User: A tryptophan lies in the helical patch that my 72-residue minibinder faces on its target, an ImmA/IrrE family metallo-endopeptidase from Corynebacterium.

Target sequence: MTKSLHDLATLHHIHITWHTGGPKGAWLPSTRQISLRADMSDTQTLCTLAHELGHALQRHHACSDGKQERQADKWAANTLITIDEYAQAELLHDGHPGAIADELGVTRHLVEAWQSIYENQLTLRKAA

Starting binder: MSEEEKKLKKAKEEVKEVIKKELKKRSKKGSVQIVYQLYVYDLIDAVKSEEDLDKLFEKVLKEIEKKRKNND

Structure prediction before any mutation:
Amino acid sequence: MTKSLHDLATLHHIHITWHTGGPKGAWLPSTRQISLRADMSDTQTLCTLAHELGHALQRHHACSDGKQERQADKWAANTLITIDEYAQAELLHDGHPGAIADELGVTRHLVEAWQSIYENQLTLRKAA
Amino acid sequence: MSEEEKKLKKAKEEVKEVIKKELKKRSKKGSVQIVYQLYVYDLIDAVKSEEDLDKLFEKVLKEIEKKRKNND
């Protein structure tokens, strides 16, 4: 059974709220809240929640910088995408990133983040 | 290295070359199957007997063939 991101937020005393307009999501450390925009698809909501949880669990500031944004994307990608799931989707869809994203139930952005992480790991494996 | 270890190592390299060739047949451009290939190579490297290598090889070839038919 896959543990839901909502259960993970509850475990860490993070409250999920909803808003209209503005950014897709926000991590609000002063009140330990994640706010999600209400008008998103299920896939976008999932990936946005994972990204904001990445900020929360890594204790990022409310005004994140580029490094903190990359760290949040890395956390979300590693949480939502396993190597065996990606490998099978890659084979099925001949590496087409939009089709891989659809198969995995995530955004193309998150697939691209995962690919960037894997490419960096390949570099480290070759150097070792 | 024992004769058995040398034989298994050679068989692993032969299997990897066949899988690379089969994946290249599917790929026209880019690195469309690079993660699958490397994932399978890691599985091959972990195998401890020629019997288990043959089973893995058969499974991988069937996966490659099944995905081709699903794309038709």

How do the two fit together?

Reply: All structures and binding effects here are computed, and none is measured. That tryptophan is the target's W114. The binder's second helix lies across it and its neighbors, with V35 against target Y86, A87, E90, W114 and Y118. Binder Y36 touches target A87 and L91, Y39 covers I83, D84 and A87, L38 meets L122, and D42 forms a salt bridge with R125. From the binder's first and third helices, R26 and K67 also reach target L91.

User: Describe the change in predicted affinity from the binder mutation E63→Q.

Reply: Predicted affinity holds steady. In the third helix, glutamate and glutamine both only graze target Q88 and L91, so removing the charge seems to matter little. The starting design remains the running best.

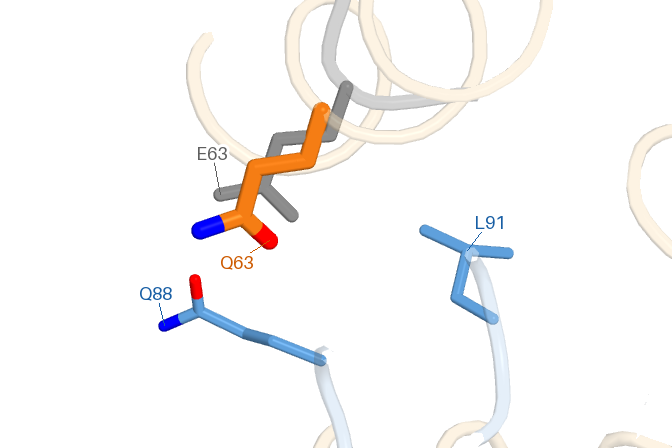
E63→Q beside target Q88 and L91, with the old side chain gray, the new one orange and target residues blue. Throughout, dashed lines are the polar contacts of just the one model drawn; the text counts only contacts that most of the models share.

User: Is the Y39→H candidate better, worse or the same as the running best?

Reply: Better, by prediction. Histidine keeps this second-helix position against target I83, D84 and A87 and adds a hydrogen bond to D84. A smaller ring with polar nitrogens plausibly suits a patch that mixes hydrophobic and acidic groups. H39 is carried forward.

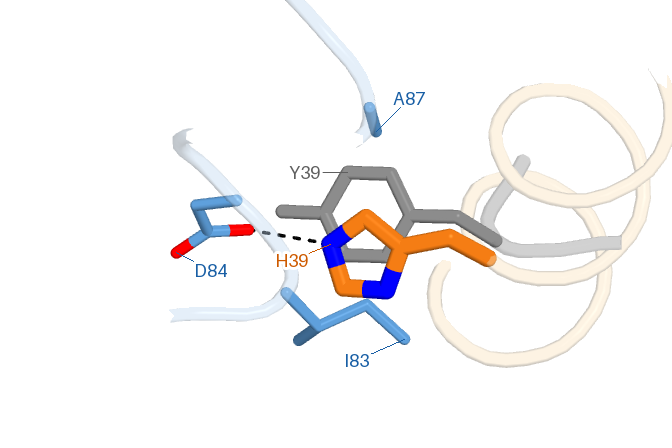
Y39→H with target I83, D84 and A87.

User: Would V35→I/H39→K outcompete the running best?

Reply: No, it is predicted to lose by a wide margin, and it has no reliable docked arrangement. Before the mutations, V35 nestles among target I83, Y86, E90, W114 and Y118, while H39 hydrogen-bonds to D84. Isoleucine could crowd the first site, or flexible lysine could fit the second less well than a ring, but this pair cannot separate those possibilities.

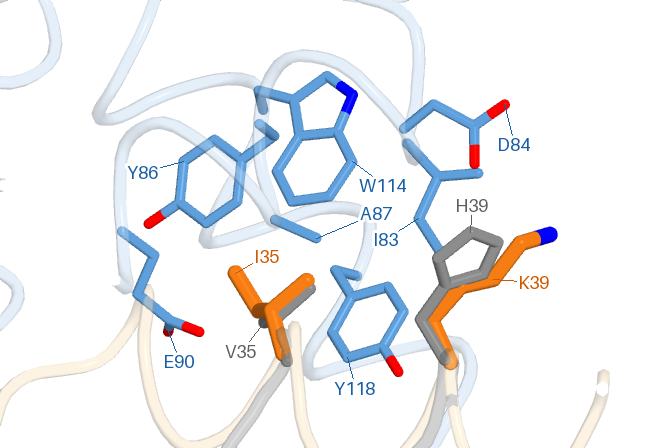
V35→I/H39→K laid onto the earlier design's pose, with target I83, D84, Y86, A87, E90, W114 and Y118.

User: Can V32→L/D72→N be regarded as beneficial for engaging the target?

Reply: No, it is predicted to be strongly detrimental, again with no trustworthy placement of the binder. V32, in the loop before the second helix, only brushes target E90 and G95, and D72, at the binder's tail, has no lasting contact. Such sparse contacts do not explain the loss. Both mutations are dropped.

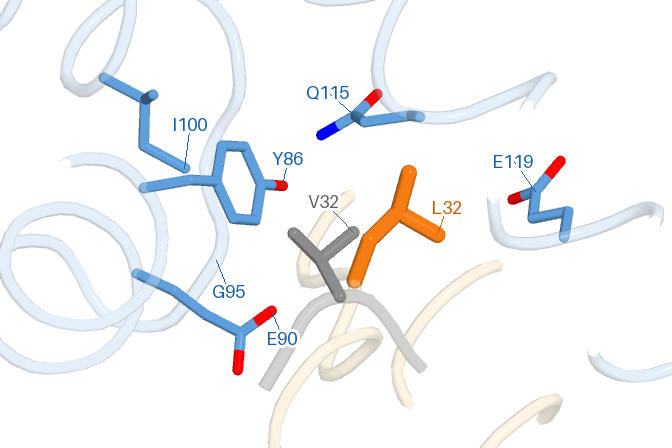
V32→L with target Y86, E90, G95, I100, Q115 and E119.

User: Following Q33→P, how does the binder compare with the running best?

Reply: It is predicted to bind better. Glutamine in this loop hydrogen-bonds to target D94, whereas proline rests against E90 and L91. Its ring offers a compact nonpolar surface and restricts the backbone, which may steady the entry into the second helix. P33 joins H39 in the running best.

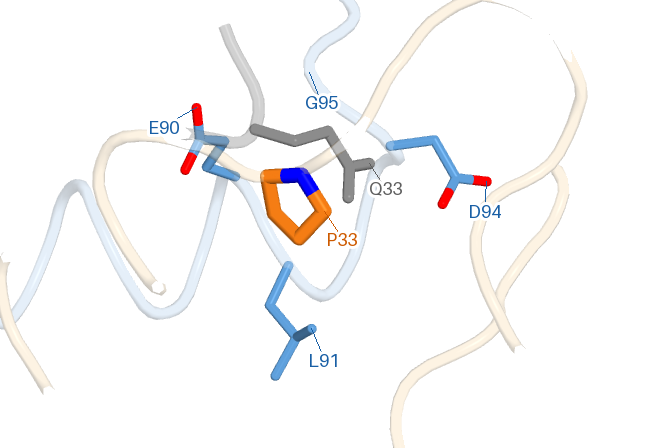
Q33→P with target E90, L91, D94 and G95.

User: Real talk, is I64→E/N71→K good or bad news for binding?

Reply: Bad news: predicted binding suffers greatly. In the third helix, I64 lightly touches target L91 and glutamate loses that touch, while K71 just reaches D94, which asparagine does not. These small shifts hardly account for the drop. A charge replacing isoleucine might disturb the binder's own helix packing, but neither mutation is isolated, and neither is kept.

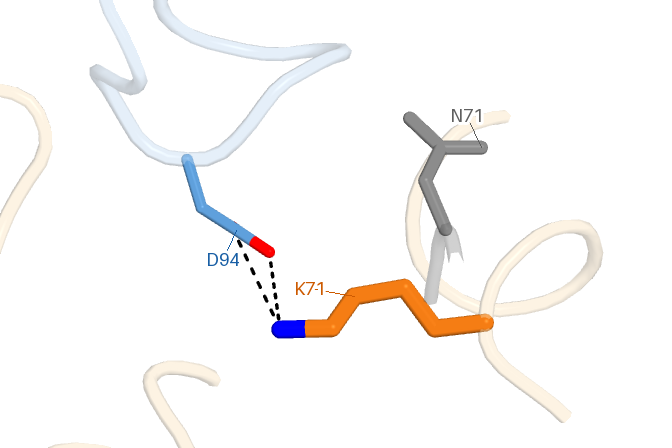
N71→K near target D94, with the old binder laid onto the new pose.

User: What happens to predicted affinity with E63→A?

Reply: It stays about level. In the current running best, E63 hydrogen-bonds to target Q88. Alanine gives that up and merely skims L91, and binder K67 also loses its packing against L91. Those contacts appear dispensable in this design, though their removal gains nothing, so E63 stays.

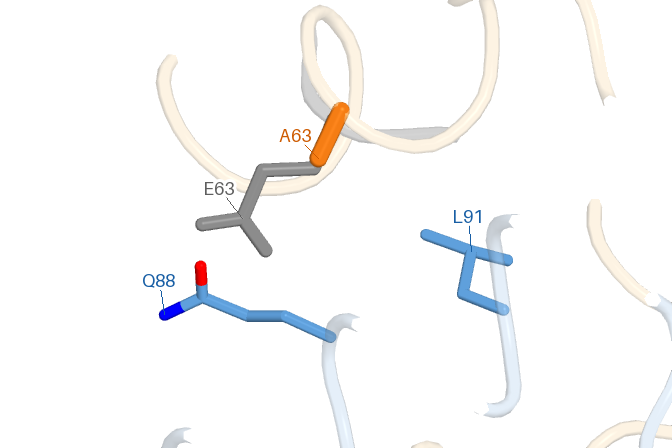
E63→A with target Q88 and L91.

User: Is K67→L better, worse or the same for binding?

Reply: Worse, in the prediction. Both side chains lie against target L91 and L92 from the third helix, so the contacts alone do not explain it. Leucine might seem a natural partner for two leucines, but lysine's longer, flexible chain and charged tip may suit this edge of the site better. K67 is retained.

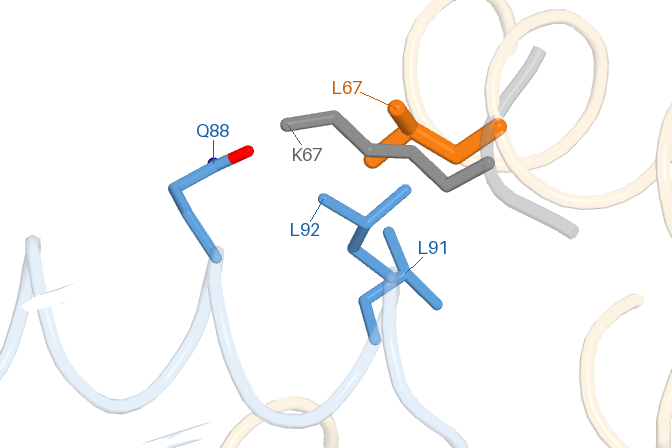
K67→L with target Q88, L91 and L92.

User: Would R26→L/I34→K outcompete the running best?

Reply: Yes, the prediction suggests it would. R26 in the first helix has no stable contact in this design, and leucine there just touches target L91. At the start of the second helix, I34 makes a backbone hydrogen bond to target E90, while K34 instead forms a salt bridge with E119. That charge pairing is an appealing explanation, but the credit belongs to the two mutations together. Both are carried forward.

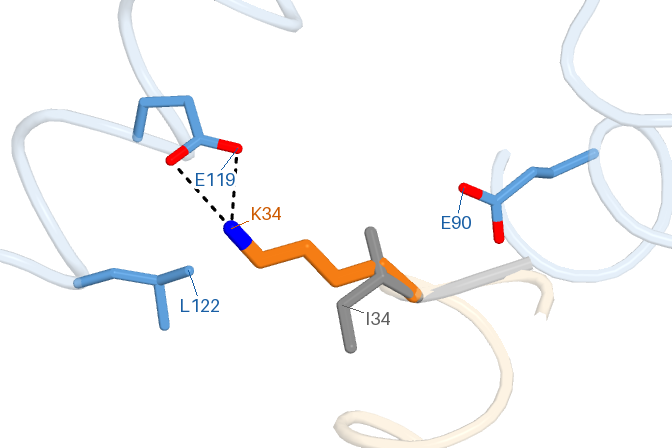
I34→K with target E90, E119 and L122.

User: Is V35→Y beneficial for engaging the target?

Reply: No, it is predicted to be detrimental. Tyrosine keeps valine's contacts with target Y86, E90, W114 and Y118, including the backbone hydrogen bond to E90. It also reaches Q115 and hydrogen-bonds to E119, while binder K34 gains a backbone bond to E90 and L38 meets Y118. Despite the added contacts, the big ring may fit this aromatic-lined pocket less comfortably than valine. V35 stays.

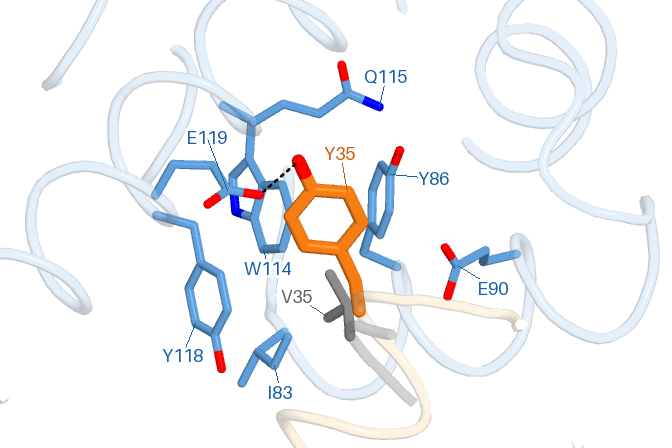
V35→Y with target I83, Y86, E90, W114, Q115, Y118 and E119.

User: After K34→P/V35→I, how does the binder compare with the running best?

Reply: It is expected to bind worse. Proline gives up lysine's salt bridge to target E119 and only grazes E90. Isoleucine keeps valine's contacts and extends to L122. The lost charge pair, a stiffer backbone or extra bulk in the pocket could each contribute, and the pair is dropped.

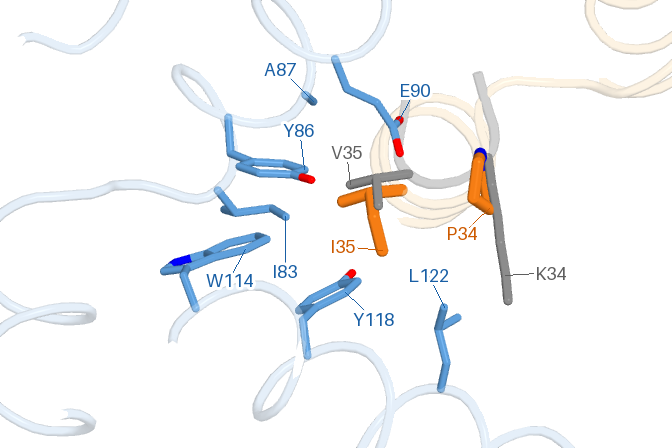
K34→P/V35→I with target I83, Y86, A87, E90, W114, Y118 and L122.

User: Real talk, is E63→R good or bad news?

Reply: Bad news, as predicted binding falls. Arginine leans on target Q88 without glutamate's hydrogen bond. Since alanine loses that bond at no clear cost in an earlier design, the likelier trouble is arginine's length, or its positive charge one helical turn from binder K67. E63 is kept.

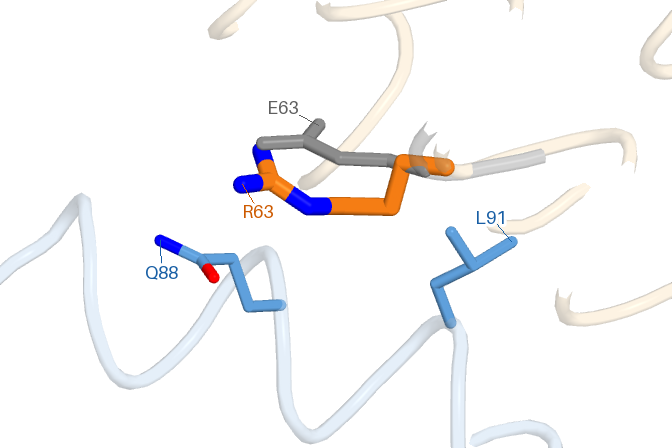
E63→R with target Q88 and L91.

User: Describe the change in predicted affinity from E63→Y.

Reply: Predicted affinity falls sharply. Tyrosine replaces glutamate's hydrogen bond to target Q88 with one to that residue's backbone, and it presses against Q88, L91 and L92. With glutamine and alanine tolerated and arginine and tyrosine disfavored, I infer that this position has little room for bulk. The running best is unchanged.

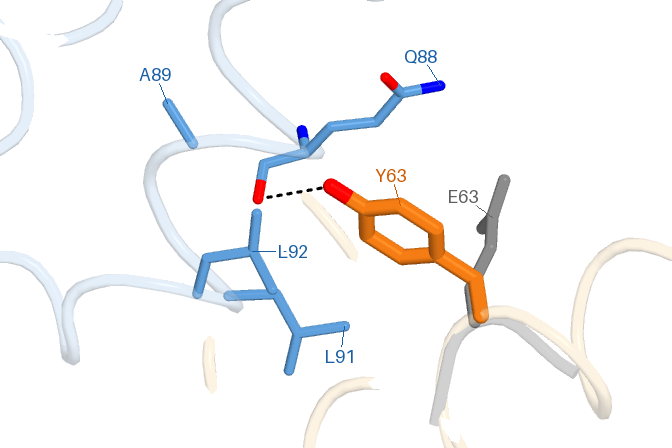
E63→Y with target Q88, A89, L91 and L92.

User: Is E63→S/K67→Y better, worse or the same as the running best?

Reply: Much worse, by prediction. Serine loses the hydrogen bond to target Q88 and barely reaches Q88 and L91. In the current design, K67 lies along target L91 and L92, hydrogen-bonds to the L92 backbone and forms a salt bridge with D94. Tyrosine keeps only the packing. The tolerance for alanine at 63 makes position 67 the stronger suspect, though this candidate does not isolate it. Neither mutation is kept.

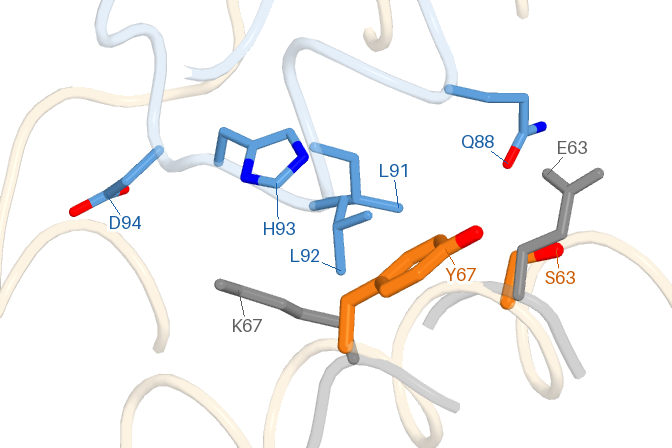
E63→S/K67→Y with target Q88, L91, L92, H93 and D94.

User: Would L38→I/H39→Y outcompete the running best?

Reply: No, it is predicted to lose. Isoleucine touches target L122 just as leucine does. H39 now rests on target I83 and A87 without its earlier D84 hydrogen bond, and tyrosine touches all three residues. The result agrees with the earlier preference for histidine and hints that it goes beyond that bond, although isoleucine's branching close to the helix backbone may also cost something. L38 and H39 stay.

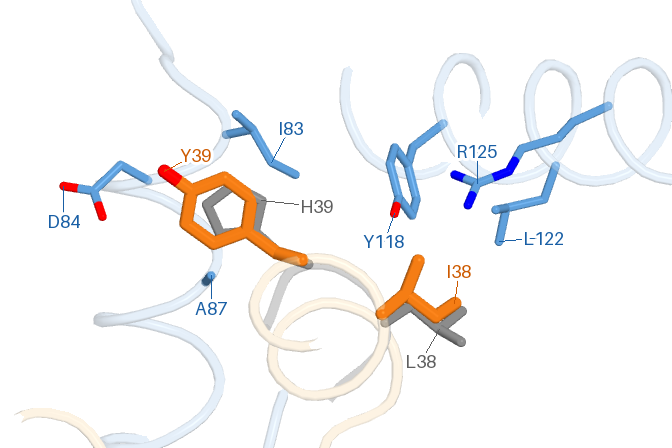
L38→I/H39→Y with target I83, D84, A87, Y118, L122 and R125.

User: Can K67→M be regarded as beneficial?

Reply: No, it is predicted to be highly detrimental. Methionine resembles lysine's long stem and still lies against target L91 and L92, but it loses both the L92 backbone bond and the D94 salt bridge. Binder K34 gains a backbone bond to E90, which does not compensate. Together with the leucine and tyrosine candidates, this suggests that lysine's charged tip matters, so K67 stays.

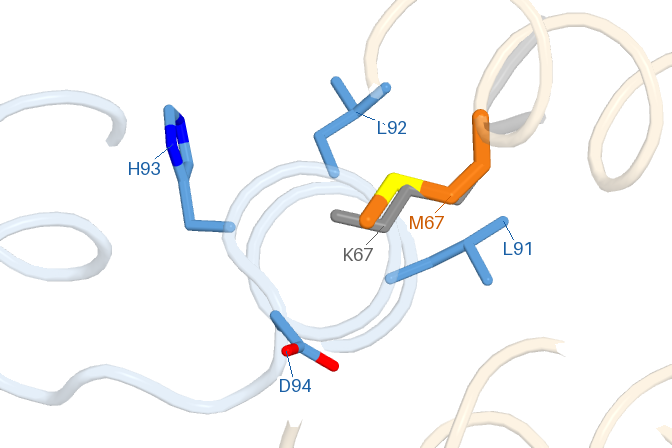
K67→M with target L91, L92, H93 and D94.

User: Which design comes out best overall?

Reply: The one carrying R26→L/Q33→P/I34→K/Y39→H. It is predicted to bind far better than the starting design, with a confidently modelled interface.

Final binder: MSEEEKKLKKAKEEVKEVIKKELKKLSKKGSVPKVYQLHVYDLIDAVKSEEDLDKLFEKVLKEIEKKRKNND

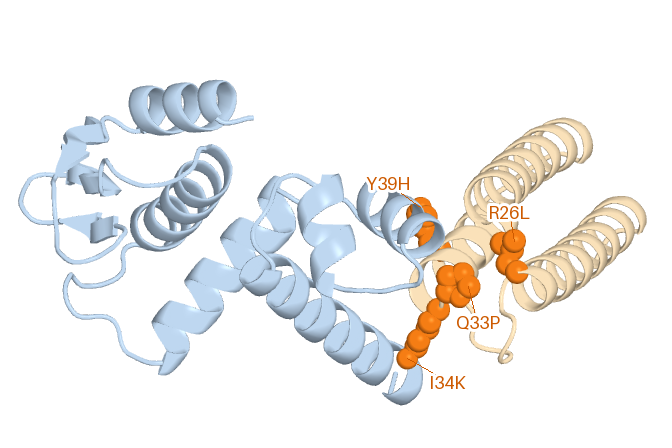
The whole final complex, with the target pale blue, the binder pale orange and side chains that differ from the start as orange spheres.

User: So what does this target want from a binder?

Reply: The predictions favor a helix that seats a compact valine at binder position 35 among target Y86, E90, W114 and Y118, with the backbone at 35 and 36 hydrogen-bonding to E90. Proline at 33 suits the surface of E90 and L91, and histidine at 39 is preferred to tyrosine over I83 and A87. Binder Y36 on A87 and L91, L38 on L122 and D42 paired with R125 complete this face, though none is varied alone.

Around that core, the predictions favor lysines that reach the target's acidic residues: K67 across L91 and L92 to D94, and K34 to E119, the latter supported only together with L26. They disfavor uncharged replacements at 67, tyrosine at 35, and arginine or tyrosine at 63, even where the larger side chain touches more of the target.